The target was a STAS/SEC14 domain-containing protein from Flavobacteriaceae: MKILKLPYGKIFILEENIAEVIIDEGVVMDATMIDHYHEVLKSNLKAPFSLLVNKKHSYSYDFYAQKNLATIGEIVSMAVVAYNQVASMTTEILDKLPRKSAWNLKIFSDREEALKWIVHEQNKNKVTKS

The starting design was a 65-residue minibinder: NKDDDDDDKKELFEIAKKMLKYMREAMENNGNNKVLRKAYDAMKEAYEKKDAEKIYKAYEKFPTI

A model of the two together, with the target as the first chain:
């Protein structure tokens, strides 16, 4: 399993088209970090790809990062694993905020259920050869 | 494509207003949570004062877990 160590967290390449993302405790993601994050994903995954956002730690986004987070077309789904009510409620709030493109996002309390959903979403996108 | 900074500031206030609404609704529907209430109070104070810098700071402290 390929593990990418970044200044703000880690990305685990689970499959060619699925990555798990764990952001470090206390990070405030900014526009530069989001741009770098998107380039790392595109360079290490086969599009279209899905993300398992595993919220093991408490982190946040500045205003500009939130506007641009996960708005690249290569991302077809995001499963967010939230381990408490606060994480779940704040993720729902963020999902409702306006941005350039809507997220295909679902919130789970169980990592295995999140991964099953991702596999299902990926299978929907394998109608064509590539 | 003129003066994008003014548009960003207008958007900042509009998003802050929406966050306050959504945080209030979440607490009403799911019970008053101390962490979310603290984030709400900080954003509300910044928004009422129309202090963009404080809104940016309150936004950064919003718990994205």
């Amino acid at each position: 399993m390929k593990i990418l160590k970044l200044p703000y967290g880690k990305i685990f390449i689970l499959e060619e088209n699925i990555a798990e993302v764990i952001i470090d405790e206390g990070v405030v993601m900014d526009a530069t970090m989001i741009d770098h994050y998107h380039e790392v994903l595109k360079s290490n995954l086969k599009a279209p790809f899905s993300l398992l956002v595993n919220k093991k730690h408490s982190y946040s986004y500045d205003f500009y990062a939130q506007k641009n987070l996960a708005t690249i077309g290569e991302i077809v789904s995001m499963a967010v694993v939230a381990y408490n009510q606060v994480a779940s409620m704040t993720t729902e709030i963020l999902d409702k905020l306006p941005r350039k493109s809507a997220w295909n996002l679902k919130i789970f309390s169980d990592r295995e259920e999140a991964l099953k959903w991702i596999v299902h979403e990926q299978n929907k996108n394998k109608v064509t050869k590539s | 494509n003129k003066d994008d900074d003014d548009d960003d500031k207008k958007e900042l206030f509009e998003i802050a207003k929406k966050m306050l609404k959504y945080m209030r609704e979440a607490m009403e529907n799911n019970g008053n949570n101390k962490v979310l209430r603290k984030a709400y109070d900080a954003m509300k104070e910044a928004y009422e004062k129309k202090d963009a810098e404080k809104i940016y700071k309150a936004y950064e402290k919003f718990p994205t877990i």

All the structures and outcomes that follow were predicted by computation, and none was measured in an experiment.

The first design carried Y56F, in the binder's third helix, where the tyrosine lay against target F63 and hydrogen-bonded to target Y64. Predicted binding was essentially unchanged, so the starting sequence remained the current lead. The phenylalanine touched both target rings without the hydrogen bond, which suggested that the hydroxyl was dispensable.

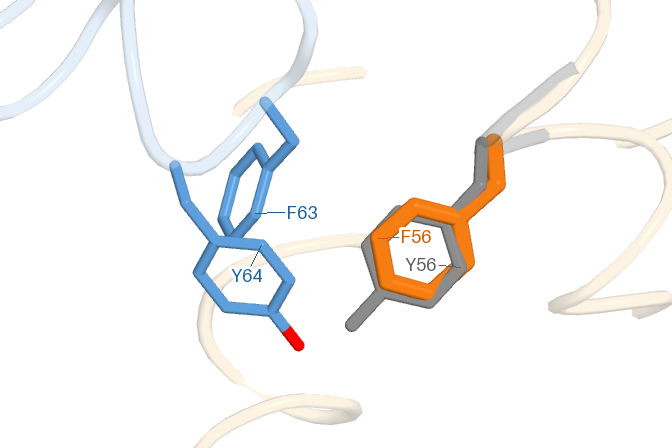
Y56F beside target F63 and Y64, with the old side chain in gray, the new one in orange and target residues in blue. Only one of the repeated predictions is pictured each time, with dashes for its possible hydrogen bonds; only those that persist from model to model count as bonds in the text.

One helical turn along came Y59F, at a tyrosine that contacted target D62, F63 and Q66. This mutation was predicted to boost binding greatly, and the design became the current lead. The ring kept target F63 and Q66 but no longer met D62. Perhaps the hydroxyl had been costly to bury, though the contacts alone did not explain so large a gain.

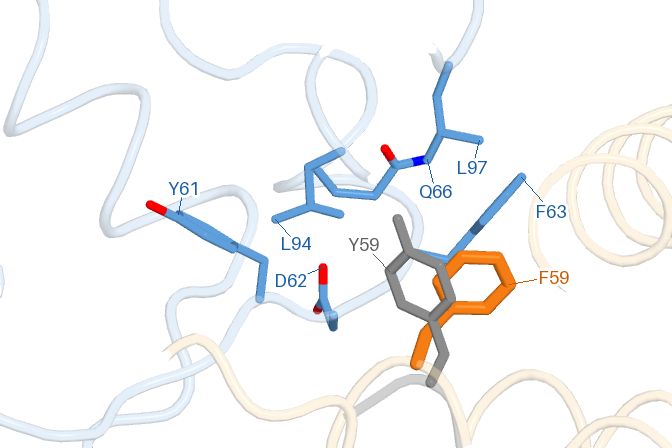
Y59F among target residues including D62, F63 and Q66.

F59P then replaced that new ring, which rested against target F63 and Q66. The design ranked far worse, and F59 stayed. The proline could not be placed with confidence, but it plausibly both removed a hydrophobic contact and disturbed the helix.

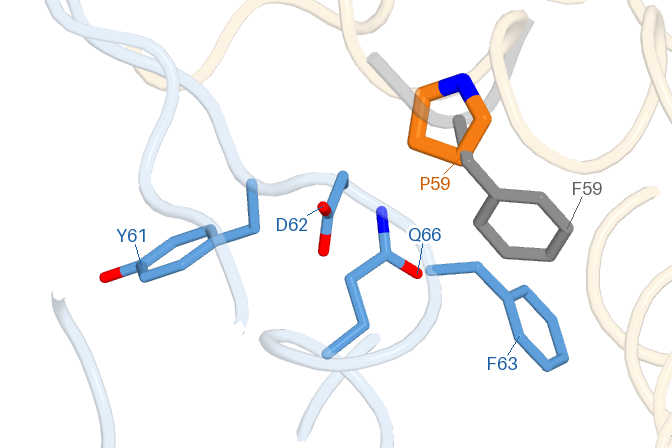
F59P near target Y61, D62, F63 and Q66.

In the binder's C-terminal loop, F62W enlarged a ring that sat against target T90, I93 and L94. Predicted binding was reduced. Tryptophan reached the same residues, but binder L36 lost target M89 and binder I65 lost target H57, so the extra bulk may have displaced its neighbors.

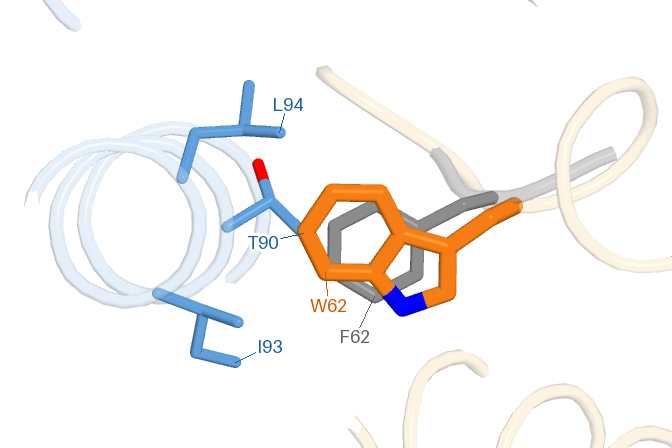
F62W against target T90, I93 and L94.

Further along that loop was T64R. The threonine hydrogen-bonded to target K55 and the backbone of target Y59, and touched target Y59 and Y61. This design ranked worse than the current lead. Arginine made none of those bonds and contacted only target S60, probably because its long side chain kept the loop from settling close.

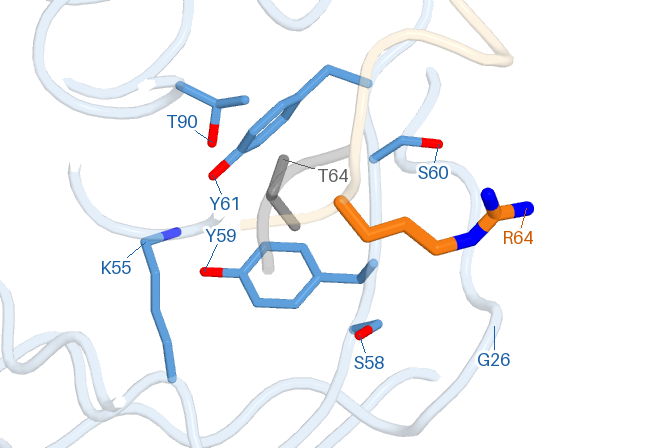
T64R with target residues including K55, Y59, S60 and Y61.

Over in the first helix, Y22W changed a tyrosine lying across target I93, K96 and L97. It was predicted to diminish binding sharply. Although tryptophan kept those partners, binder I15, K18 and M23 lost target L97, P98 and I93, respectively, while binder M19 gained I93. The larger ring seemed to upset the fit along the helix.

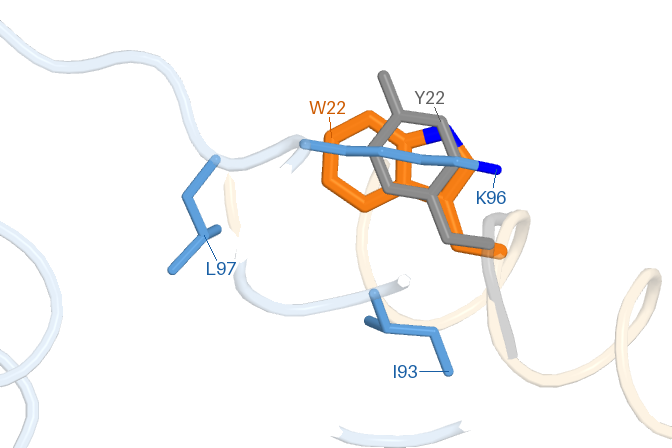
Y22W beside target I93, K96 and L97.

The next design, P63Y, altered a loop proline that touched target V86 and made a backbone hydrogen bond to target T90. Predicted binding was greatly reduced. The tyrosine met target S60, Q66, T90 and L94, but binder F62 lost target L94 and binder T64 lost a hydrogen bond to target Y59. The ring probably made room for itself at the loop's expense.

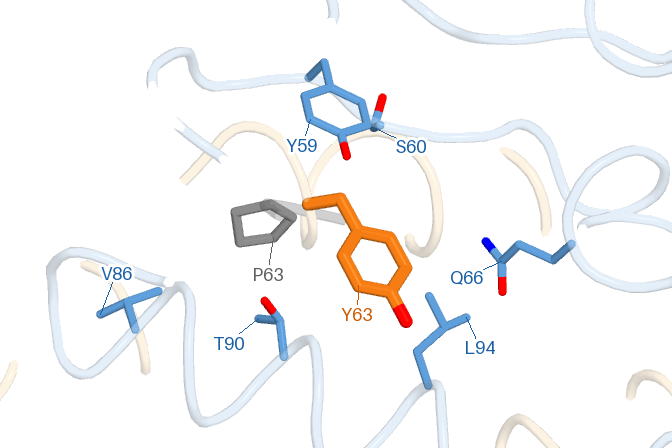
P63Y amid target residues including S60, Q66, V86, T90 and L94.

F62T put a small, polar residue in place of the ring that met target T90, I93 and L94. It ranked far worse. Threonine only grazed target S60, and binder E60 came close to the like charge of target D62. Leaving the hydrophobic patch uncovered was the likely main cost.

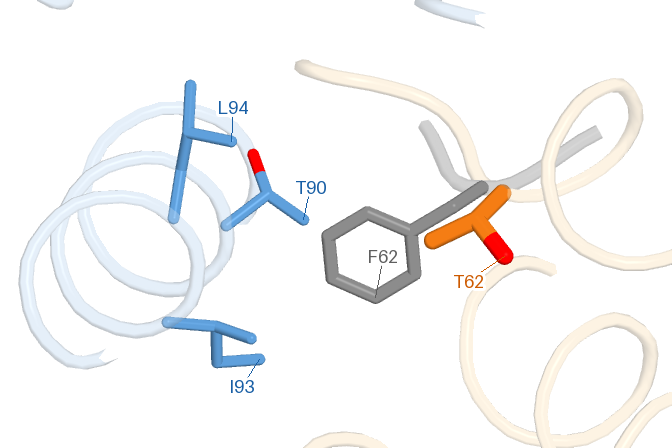
F62T with target T90, I93 and L94.

T64S removed a methyl group from the threonine that engaged target K55, Y59 and Y61. Predicted binding stayed about the same, and the mutation was not kept. Serine made fewer contacts but preserved the backbone-to-backbone hydrogen bond with target Y59, suggesting that the main chain mattered most here.

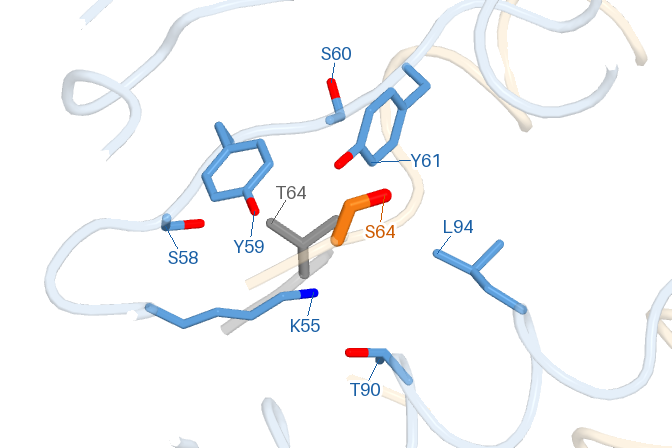
T64S near target residues including K55, Y59 and Y61.

With P63A, alanine replaced the proline that contacted target V86 and T90. The mutation was predicted to diminish binding greatly. Alanine lay against target S60 and Y61 instead, and binder T64 again lost a hydrogen bond to target Y59. Since a small and a large replacement both fared badly, proline's rigidity probably shaped the loop.

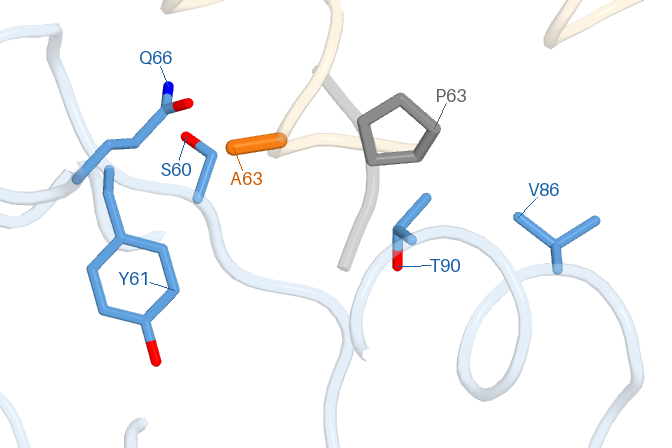
P63A with target S60, Y61, Q66, V86 and T90.

Back in the first helix, L12I reshaped a leucine that leaned on target F63. The design ranked worse. Isoleucine still reached that ring, as binder E11 now did, but the binder's tail lost contacts with target H57, S58 and Y61. Branching nearer the backbone may have shifted the binder, though the link was unclear.

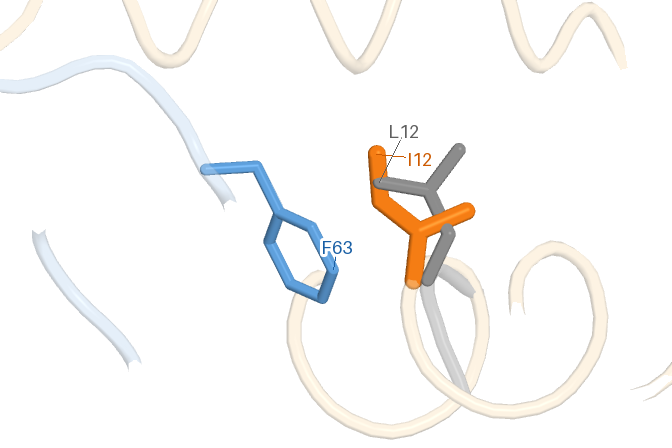
L12I next to target F63.

N33R lengthened a residue in the loop after the first helix, where asparagine only brushed target V86. Predicted binding was effectively unchanged, and the current lead stood. Arginine hydrogen-bonded to target Q85 and touched target V86 and M89, while binder V35 lost V86, so gains and losses may have cancelled.

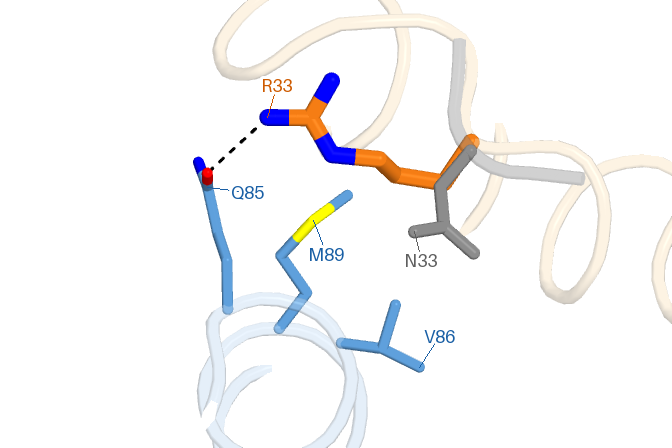
N33R beside target Q85, V86 and M89.

Y56Q revisited the tyrosine that met target F63 and Y64. Predicted binding was reduced. Glutamine found no lasting contact with the target. Taken with the neutral Y56F, this pointed to the aromatic ring as the useful part of the residue.

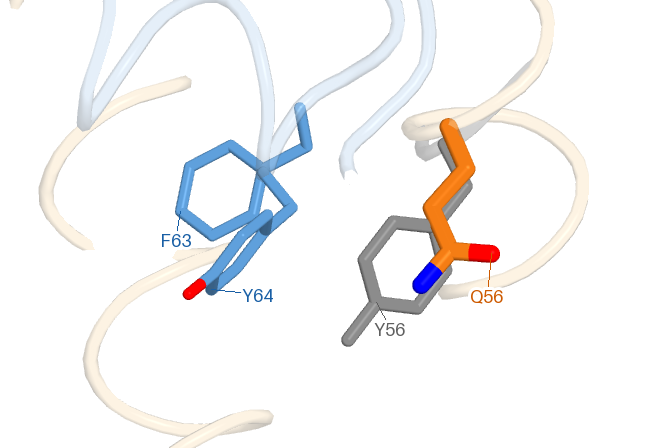
Y56Q near target F63 and Y64.

F59R placed a charged side chain where phenylalanine touched target F63 and Q66. This design ranked far worse. Arginine hydrogen-bonded to target S60 and Y61 and lay against target Y61 and F63, while binder I15 lost target L97. The new bonds apparently could not pay for putting a charge in a site suited to a nonpolar ring.

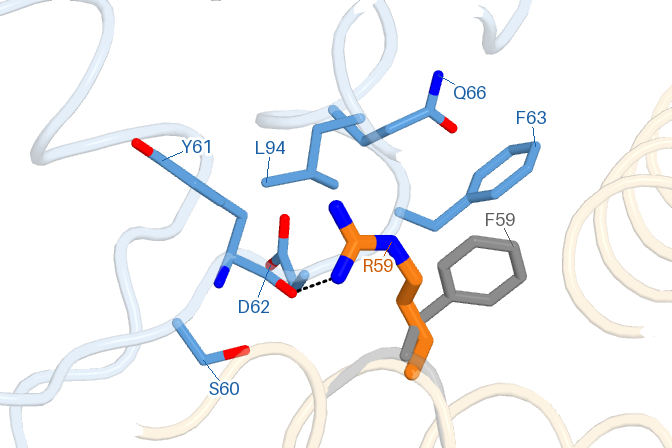
F59R among target residues including S60, Y61, F63 and Q66.

At the binder's C-terminus, I65L changed a residue in contact with target H57, S58 and A87. It made no appreciable difference to predicted binding, and isoleucine stayed. Leucine merely skimmed target S58, so the original contacts probably contributed little in this arrangement of the tail.

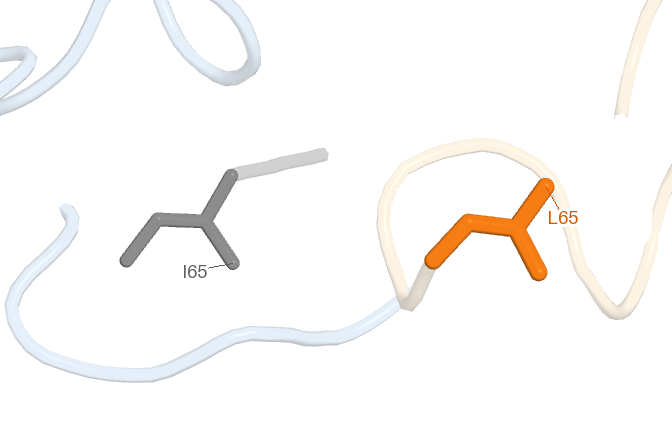
I65L, with the old binder laid onto the new pose and no target residue close enough to draw.

N30K, late in the first helix, replaced an asparagine resting on target M89. The design ranked level with the current lead and was set aside. Lysine kept that contact and added a salt bridge to target E92 and a backbone hydrogen bond to target Q85. Such polar contacts compete with water, which may be why they brought no gain.

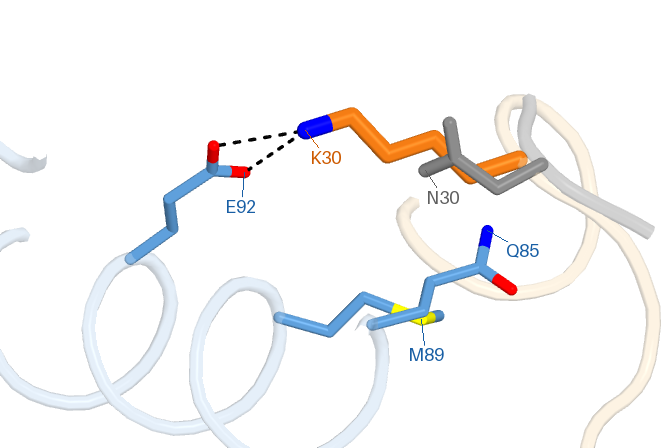
N30K with target Q85, M89 and E92.

T64G took away the side chain of the threonine that bonded to target K55 and Y59 and touched target Y61. Predicted binding was improved, and this design, which retained Y59F, became the current lead. Glycine kept the backbone bonds to target K55 and Y59, although binder P63 lost its bond to target T90. Binder I65 left target H57 and S58, formed backbone hydrogen bonds to target Y59 and Y61, and nestled among target L69, M78, T91, L94 and W103. Glycine's small size and flexibility probably let the tail reach this largely hydrophobic pocket.

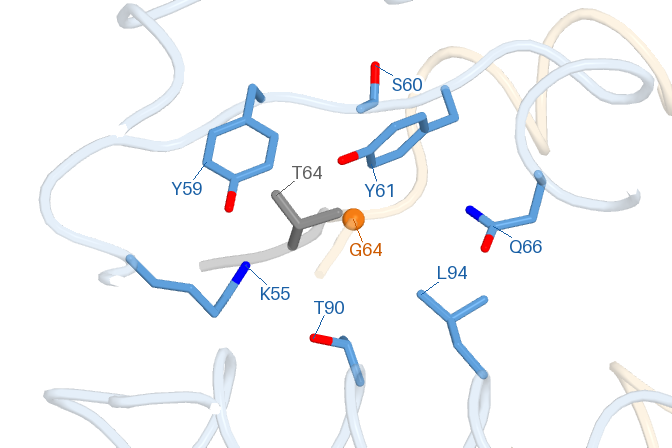
T64G amid target residues including K55, Y59, Y61 and T90.

In the third helix, E60W replaced a glutamate that touched target V28 and D62 and made a backbone hydrogen bond to target S60. It was predicted to diminish binding severely. Tryptophan kept all those contacts, but binder M19 lost target L94 and binder I65 lost target M78. Its bulk may have loosened the fit elsewhere, though the size of the loss remained unexplained.

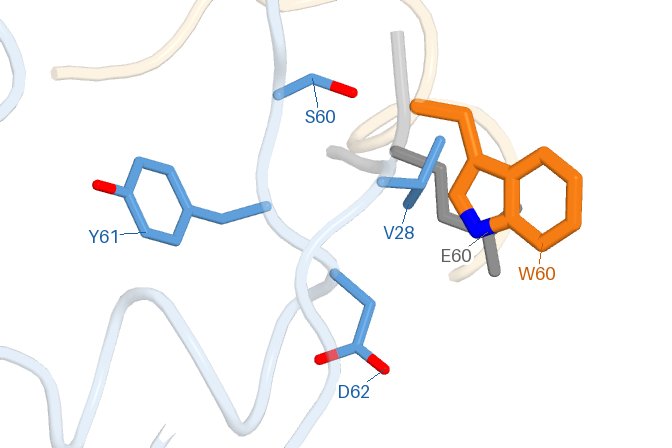
E60W beside target V28, S60, Y61 and D62.

F62H set a smaller, more polar ring where phenylalanine covered target T90, I93 and L94. Predicted binding was much reduced. Histidine retained only T90, and binder I65 lost target L69 and M78. As with tryptophan and threonine, the likely reason was a poorer match of size or hydrophobicity to this patch.

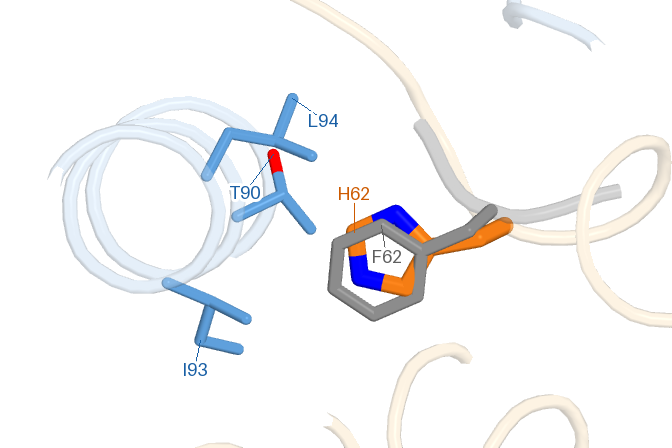
F62H against target T90, I93 and L94.

The best design overall was Y59F+T64G, which ranked far better than the start and had a confidently predicted interface: NKDDDDDDKKELFEIAKKMLKYMREAMENNGNNKVLRKAYDAMKEAYEKKDAEKIYKAFEKFPGI

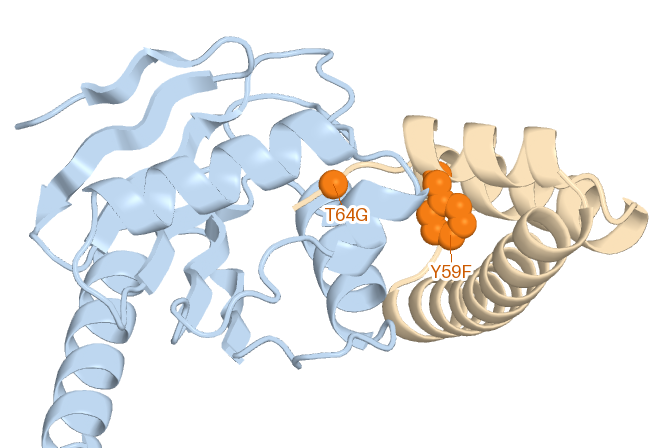
The whole final complex, with the target in pale blue, the binder in pale orange and the mutated positions of Y59F+T64G as orange spheres.

For this target, the predictions favored closely fitted nonpolar side chains over added polar contacts. Around target F63, they preferred phenylalanine at binder position 59, an aromatic ring at 56 and leucine at 12. Along the target stretch from T90 to P98, they preferred phenylalanine at binder position 62 and tyrosine over tryptophan at 22, with binder I15, M19 and M23 supplying further, untested contacts. In the binder's tail, they favored proline at 63 and glycine at 64, which paired its backbone with target Y59 and appeared to let binder I65 reach the pocket by target M78 and W103.

Extra polar contacts from binder positions 30 and 33 brought no predicted benefit. The changes to avoid in the binder, according to the predictions, were tryptophan at 22, 60 or 62, polar or charged replacements for the rings at 56, 59 and 62, proline at 59, loss of the proline at 63, and a long side chain at 64.